# Designing a minibinder for a Bacteroidota PAS domain

A binder at this site has to satisfy exposed strand backbone, which needs hydrogen-bond partners, while covering greasy side chains mixed with charged ones. The target is a PAS domain-containing protein from Bacteroidota, and the 94-residue minibinder meets it with one strand and two helices.

Target sequence: MTGKQQFEAVKDLLGNSGTYYLIAVNMSSNYTYVNKRYADIFKPIHGDLVGRHYAVTMHPDDQQTCQVVSQMAFSYPDSVFPATLRKYDGHGGFIITRWEYKAM

Starting binder: MVKFFDDDDDDEDLLLGLSPANPNIIAVLKALLSFLKKTKDESVVDVVLYILEIVYRNLKRSGNTKDLREYRKYRKKMIKIIKKFKKLKPKKKK

The structures are computed, and every outcome reflects a predicted score for the interface, not a measured affinity. Each trial makes its swaps in the reference, the best binder so far. Swapped residues always belong to the binder.

## The strand and the flanking helices

What does Leu18Phe + Val28Trp do, given that strand residue Leu18 lies against target Leu14, Tyr20 and Leu22, and Val28 in the first helix touches target Tyr20? Predicted affinity falls sharply. Phe18 reaches target Val10 and Trp28 meets target Leu14, but binder Leu16 loses target Val10 and Leu22. The larger rings may crowd their neighbors.

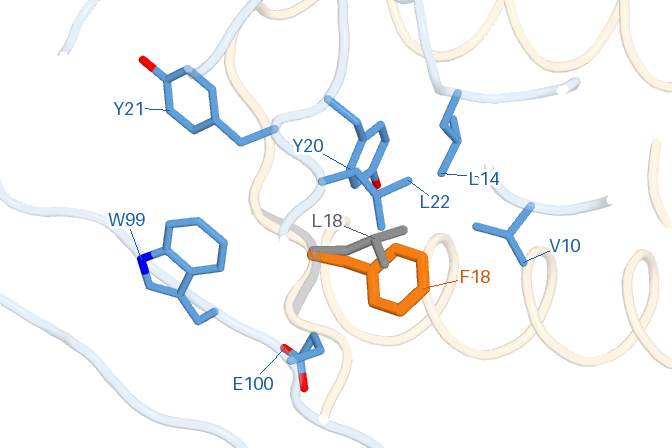
Leu18Phe near target Leu14, Tyr20 and Leu22, with the old side chain gray, the new one orange and target residues blue. The close-ups each come from a single predicted structure, whose polar contacts are dashed; the text goes by what most predictions agree on, which may be fewer bonds.

How does Leu15Val + Leu18Tyr fare, where Leu15 pairs with the backbone of target Val25 and touches Phe74, and Leu18 pairs with target Glu100? The result is a large predicted loss. Their backbone partners become target Ile23 and Arg98, suggesting that the strand slips out of register.

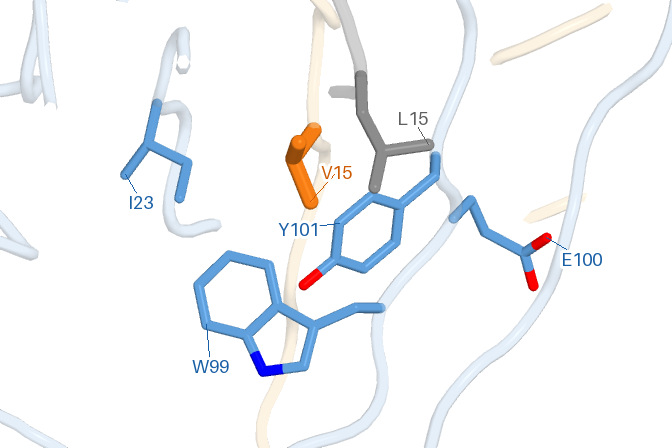
Leu15Val near target Ile23, Trp99 and Tyr101, with the old binder laid onto the new pose.

In the second helix, Arg57 forms a salt bridge with target Glu100, and Asn58 hydrogen-bonds to target Tyr20. What comes of Arg57His + Asn58Ile? It is predicted to be very damaging, and no reliable binding mode emerges. Isoleucine cannot make that side-chain hydrogen bond, which may contribute.

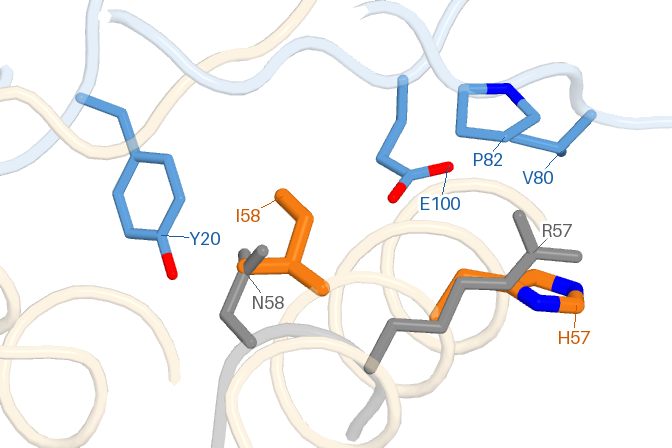
Arg57His + Asn58Ile near target Tyr20, Val80 and Glu100.

What about Ser19Val + Ala27Asn? Strand residue Ser19 hydrogen-bonds to the backbone of target Tyr21 and Arg98, while Ala27 only grazes target Thr19. Predicted affinity falls steeply. Val19 loses both bonds and Asn27 finds no lasting partner, so disrupted strand pairing is a plausible cause.

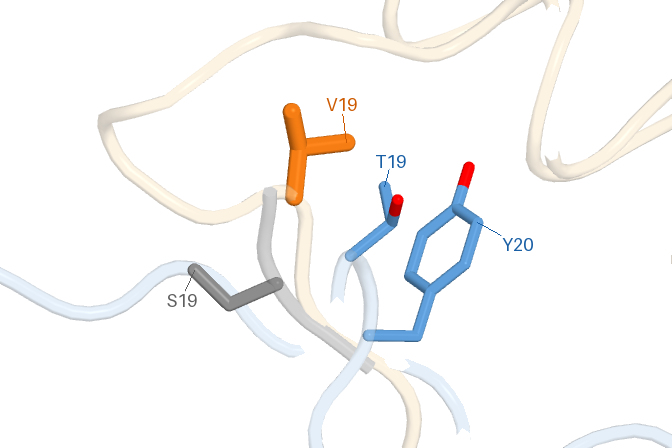
Ser19Val near target Thr19 and Tyr20, with the old binder laid onto the new pose.

How does the first helix take Ile25Thr + Ala31Gly, with Ile25 resting on target Tyr20 and Ala31 brushing target Leu13? The pair is predicted to be tolerated, though the reference stays. Thr25 keeps target Tyr20 and adds Thr19, and Gly31 probably has little contact to lose.

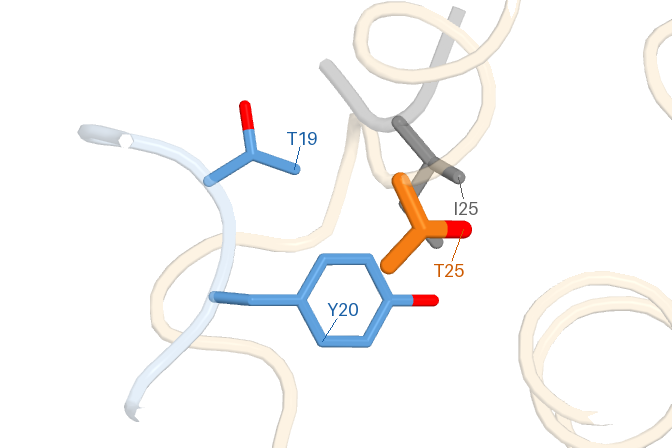
Ile25Thr near target Thr19 and Tyr20.

Arg57 bridges to target Glu100, and Arg61 sits by the like-charged target Arg98. What does Arg57Lys + Arg61Tyr change? Predicted affinity holds about level, and the reference stands. Lys57 touches Glu100 without a salt bridge, while Tyr61 lies uncharged against Arg98. The effects may cancel, or both may be small.

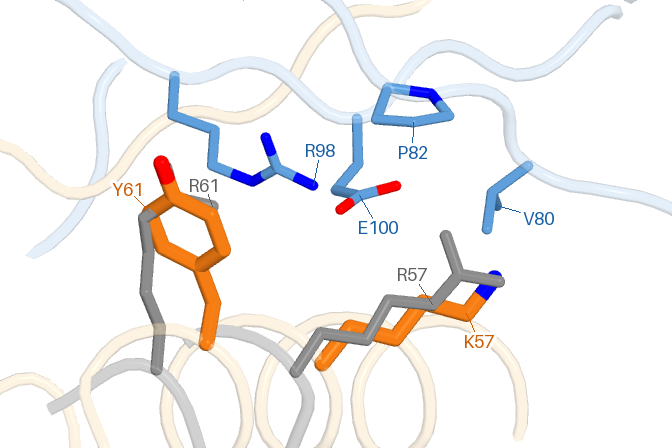
Arg57Lys + Arg61Tyr near target Val80, Arg98 and Glu100.

## The strand and its adjoining loops

What follows from Asp10Ile + Ala21Pro, when Asp10 has no steady partner and Ala21 hydrogen-bonds to the backbone of target Thr19? A large loss is predicted. The binder shifts, and neither new residue holds onto the target. Proline lacks an amide hydrogen and restricts the backbone, which probably unsettles this loop.

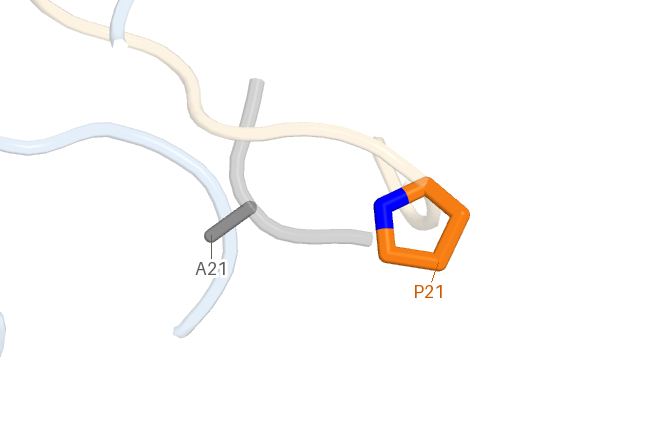
Ala21Pro, with the old binder laid onto the new pose and no target residue close enough to draw.

On the strand, Leu14 touches target Phe7, Asn26 and Thr32, and Leu16 touches target Phe7, Val10, Leu22 and Met104. What does Leu14Phe + Leu16Val bring? It brings a predicted gain and becomes the reference. Phe14 covers target Gly3, Lys4, Phe7 and Met104, while Val16 keeps Phe7 and Met104. The ring may cover this helix better, and valine favors strands, but neither swap is isolated.

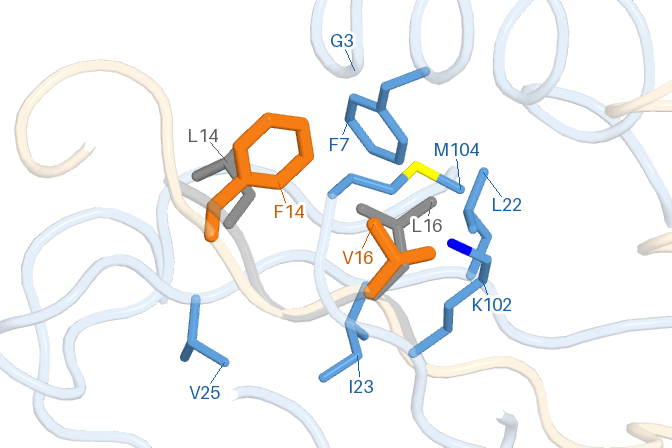
Leu14Phe + Leu16Val near target Gly3, Phe7 and Met104.

And Gly17Leu + Tyr50Gln? Gly17 pairs with the backbone of target Ile23, and Tyr50 in the second helix spans target Val10, Val80, Lys102 and Met104. The combination is predicted to be severely damaging, leaving no dependable pose. Leucine may not fit at the strand junction, and glutamine gives up a broad aromatic surface.

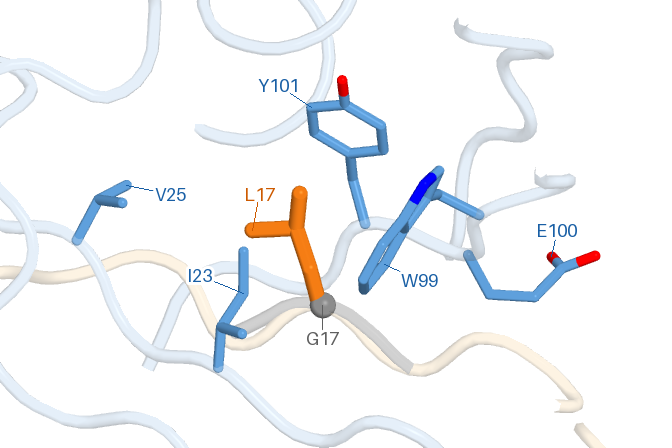
Gly17Leu near target Ile23, Trp99 and Tyr101.

Where does Ser19Ala + Asn58Gln lead, given Ser19's bond to the target Arg98 backbone and Asn58's to target Tyr20? Predicted affinity drops a long way. Ala19 keeps its strand pairing but loses the Arg98 bond, and Gln58 bonds to Tyr20 without lying against it. Either could be costly.

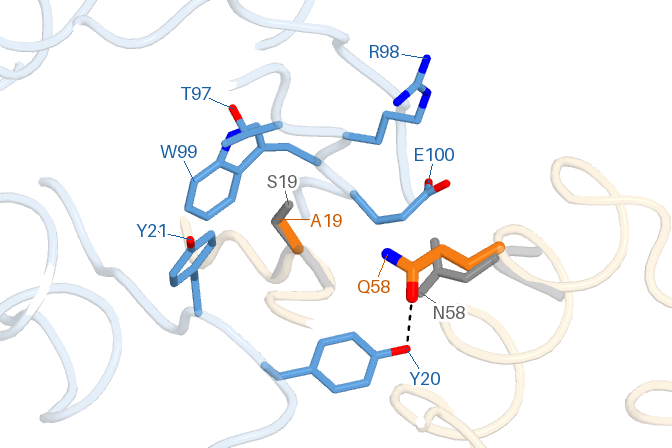
Ser19Ala + Asn58Gln near target Tyr20, Tyr21 and Arg98.

Loop residue Asn22 hydrogen-bonds to the backbone of target Gly18, and Val47 in the second helix touches target Gln6 and Ala9. How does Asn22Leu + Val47Ala compare? It gives a predicted loss. Leu22 trades that bond for a backbone one to target Thr19, and Ala47 keeps only Ala9. The loop may prefer its polar side chain.

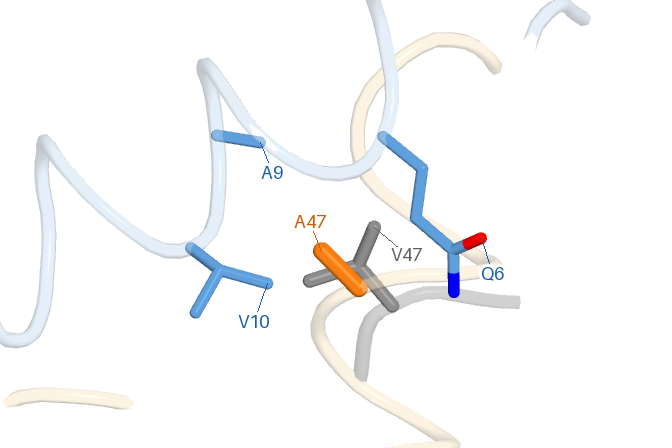
Val47Ala near target Gln6, Ala9 and Val10.

What happens with Val16Ile + Asn22Gly, where Val16 touches target Phe7 and Met104, and Asn22 bonds to target Gly18? Predicted affinity falls heavily. Ile16 keeps the same partners, though binder Tyr50 loses Met104, and Gly22 bonds to target Thr19 instead. Crowding or a looser loop could be responsible.

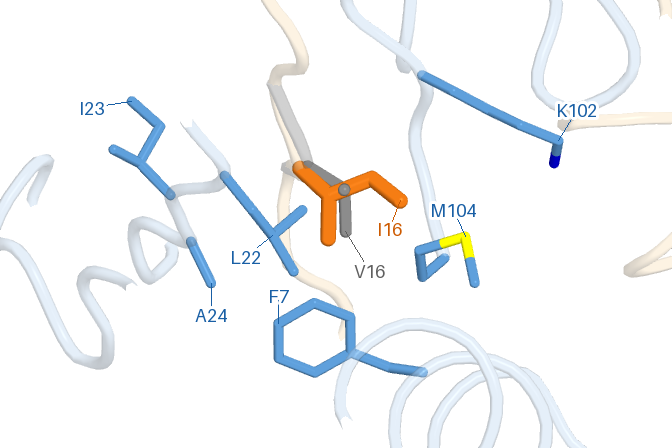
Val16Ile near target Phe7, Leu22 and Met104.

## The strand and the second helix

Gly17 meets target Ile23 through backbone alone, and Ile54 touches target Tyr20 and Glu100. What is the effect of Gly17Ala + Ile54Leu? The predicted loss is large. Ala17 presses on target Ile23, Trp99 and Tyr101, while Leu54 exchanges Tyr20 for target Val80. Taken with the earlier Gly17Leu pair, this suggests little room for a side chain at 17.

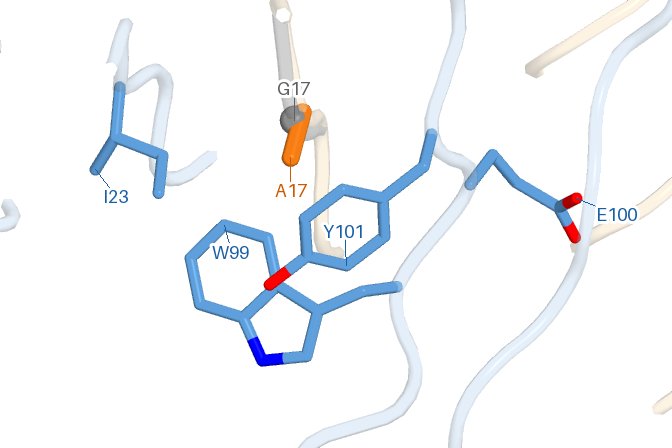
Gly17Ala near target Ile23, Trp99 and Tyr101.

How about Leu18Phe + Val55Lys, where both old residues touch target Tyr20? This is predicted to be highly damaging. Phe18 again reaches target Val10, but Lys55 makes no steady contact and binder Ile25 loses Tyr20. The hydrophobic cover around that ring appears to loosen.

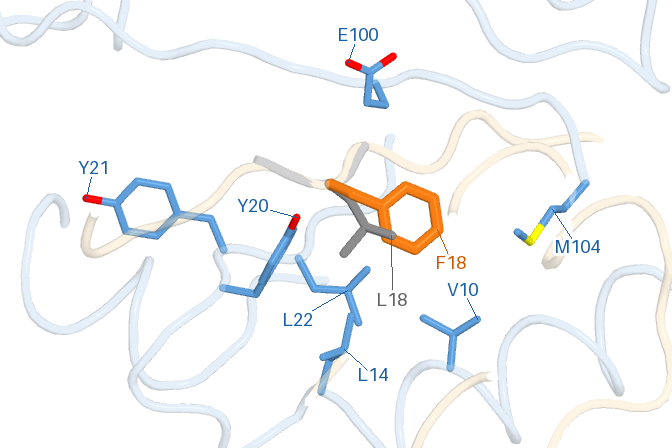
Leu18Phe near target Val10, Leu14, Tyr20 and Leu22.

What does Ser19Thr + Ala21Thr do to two residues that pair with target Tyr21 and Thr19, respectively? Predicted affinity falls markedly. Yet Thr19 in the binder keeps serine's bonds, and Thr21 adds bonds to target Gly18, Thr19 and Arg37. Although binder Ile25 loses target Tyr20, the contacts do not explain so large a drop.

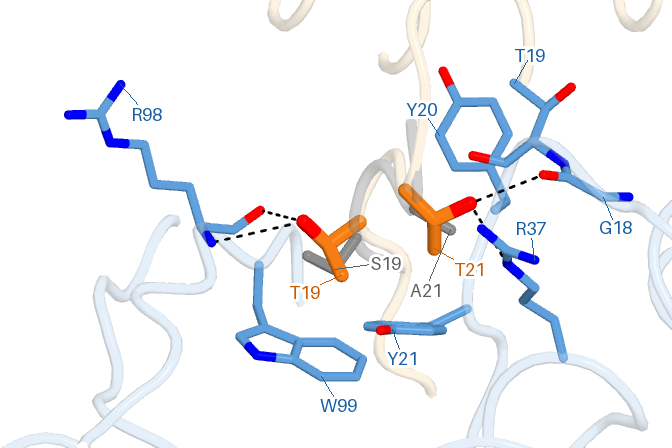
Ser19Thr + Ala21Thr near target Gly18, Thr19, Tyr21 and Arg37.

Phe14 covers target Gly3, Lys4, Phe7 and Met104, and Ser19 bonds to target Arg98. What results from Phe14Ile + Ser19Gln? A large predicted loss follows. Ile14 no longer reaches Gly3 or Lys4, and Gln19 touches Arg98 without the hydrogen bond. Both probably weaken the strand's fit.

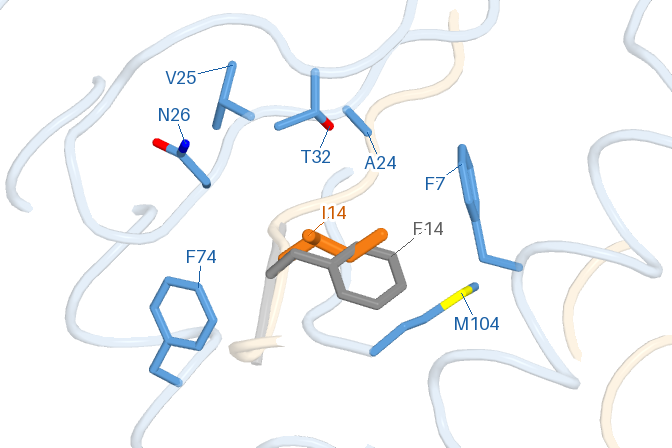
Phe14Ile near target Phe7 and Met104.

How does Val47Ala + Asn58His turn out, with Val47 on target Gln6 and Ala9, and Asn58 bonded to target Tyr20? It is predicted to be advantageous and becomes the reference. Ala47 touches target Ala9 and Val10. His58 keeps the Tyr20 bond, adds one to the target Arg98 backbone and lies against Glu100. Because Val47Ala earlier accompanied a loss, this polar ring is the likelier contributor, though it is not tested alone.

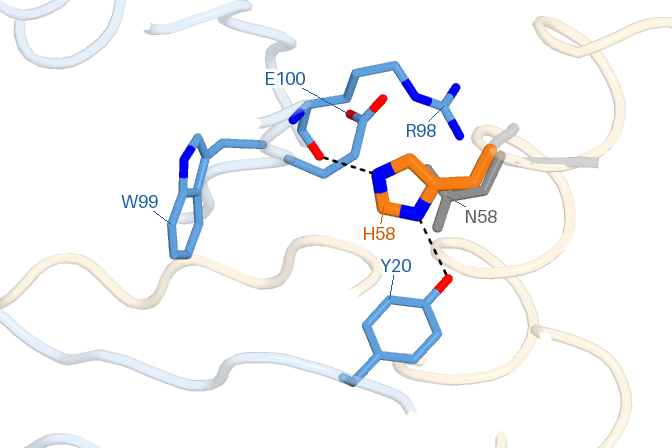
Asn58His near target Tyr20, Arg98 and Glu100.

What about Phe35Arg + Ile54Val? Phe35 in the first helix rests on target Leu13, and Ile54 now touches target Val80 and Glu100. Predicted affinity is essentially unchanged, so the reference remains. Arg35 keeps Leu13 and forms a salt bridge with target Asp12, perhaps offsetting Val54's loss of Val80.

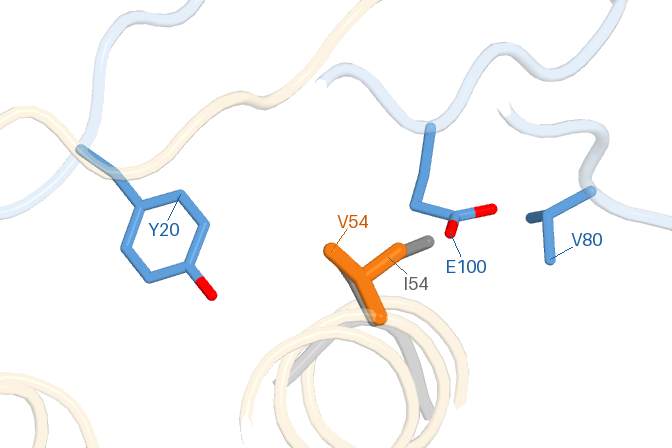
Ile54Val near target Tyr20, Val80 and Glu100.

Ser19 bonds to target Tyr21 and Arg98, and Val55 rests on target Tyr20. What comes of Ser19Asn + Val55Asp? Predicted affinity falls sharply. Asp55 hydrogen-bonds to Tyr20, but Asn19 only skims Tyr21, and binder Leu15 loses target Val25 and Phe74. The strand seems to come partly unseated.

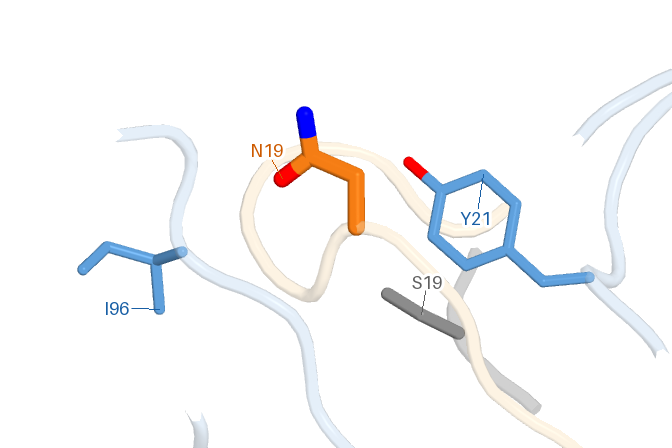
Ser19Asn near target Tyr21 and Ile96, with the old binder laid onto the new pose.

## The whole interface

The best design carries Leu14Phe + Leu16Val + Val47Ala + Asn58His. It shows a large predicted gain over the start, with a confidently modelled interface.

Final binder: MVKFFDDDDDDEDFLVGLSPANPNIIAVLKALLSFLKKTKDESVVDAVLYILEIVYRHLKRSGNTKDLREYRKYRKKMIKIIKKFKKLKPKKKK

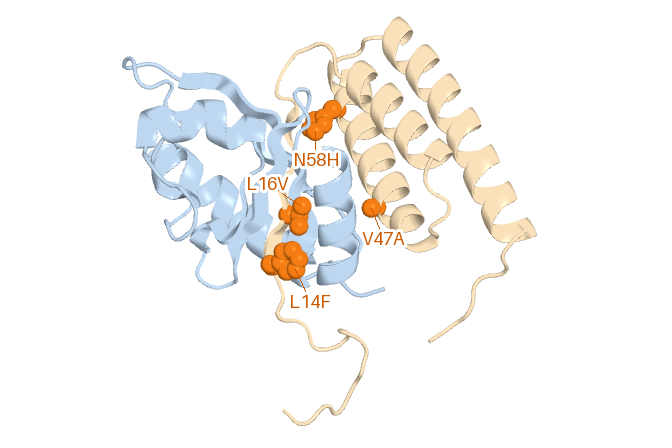
The final complex, with the target pale blue, the binder pale orange and side chains that differ from the start as orange spheres.

The predictions favor a binder strand that pairs with target backbone on both sides. Along it, they favor Phe14 and Val16 by target Phe7 and Met104, Leu15 by target Phe74, glycine at 17, leucine at 18 and serine at 19, followed by Ala21 and Asn22 in the loop. Every trial replacing Ser19 gives a large predicted loss, although each includes a second swap.

In the second helix, the favored set is a small Ala47, an aromatic Tyr50, a hydrophobic Val55 on target Tyr20, and His58 bonding to target Tyr20 and Arg98. Binder positions 25, 31, 35, 54, 57 and 61 accept some substitutions. The paired swaps argue against a side chain at 17, an aromatic ring at 18, proline at 21 and charge at 55, and extra contacts alone do not ensure higher predicted affinity.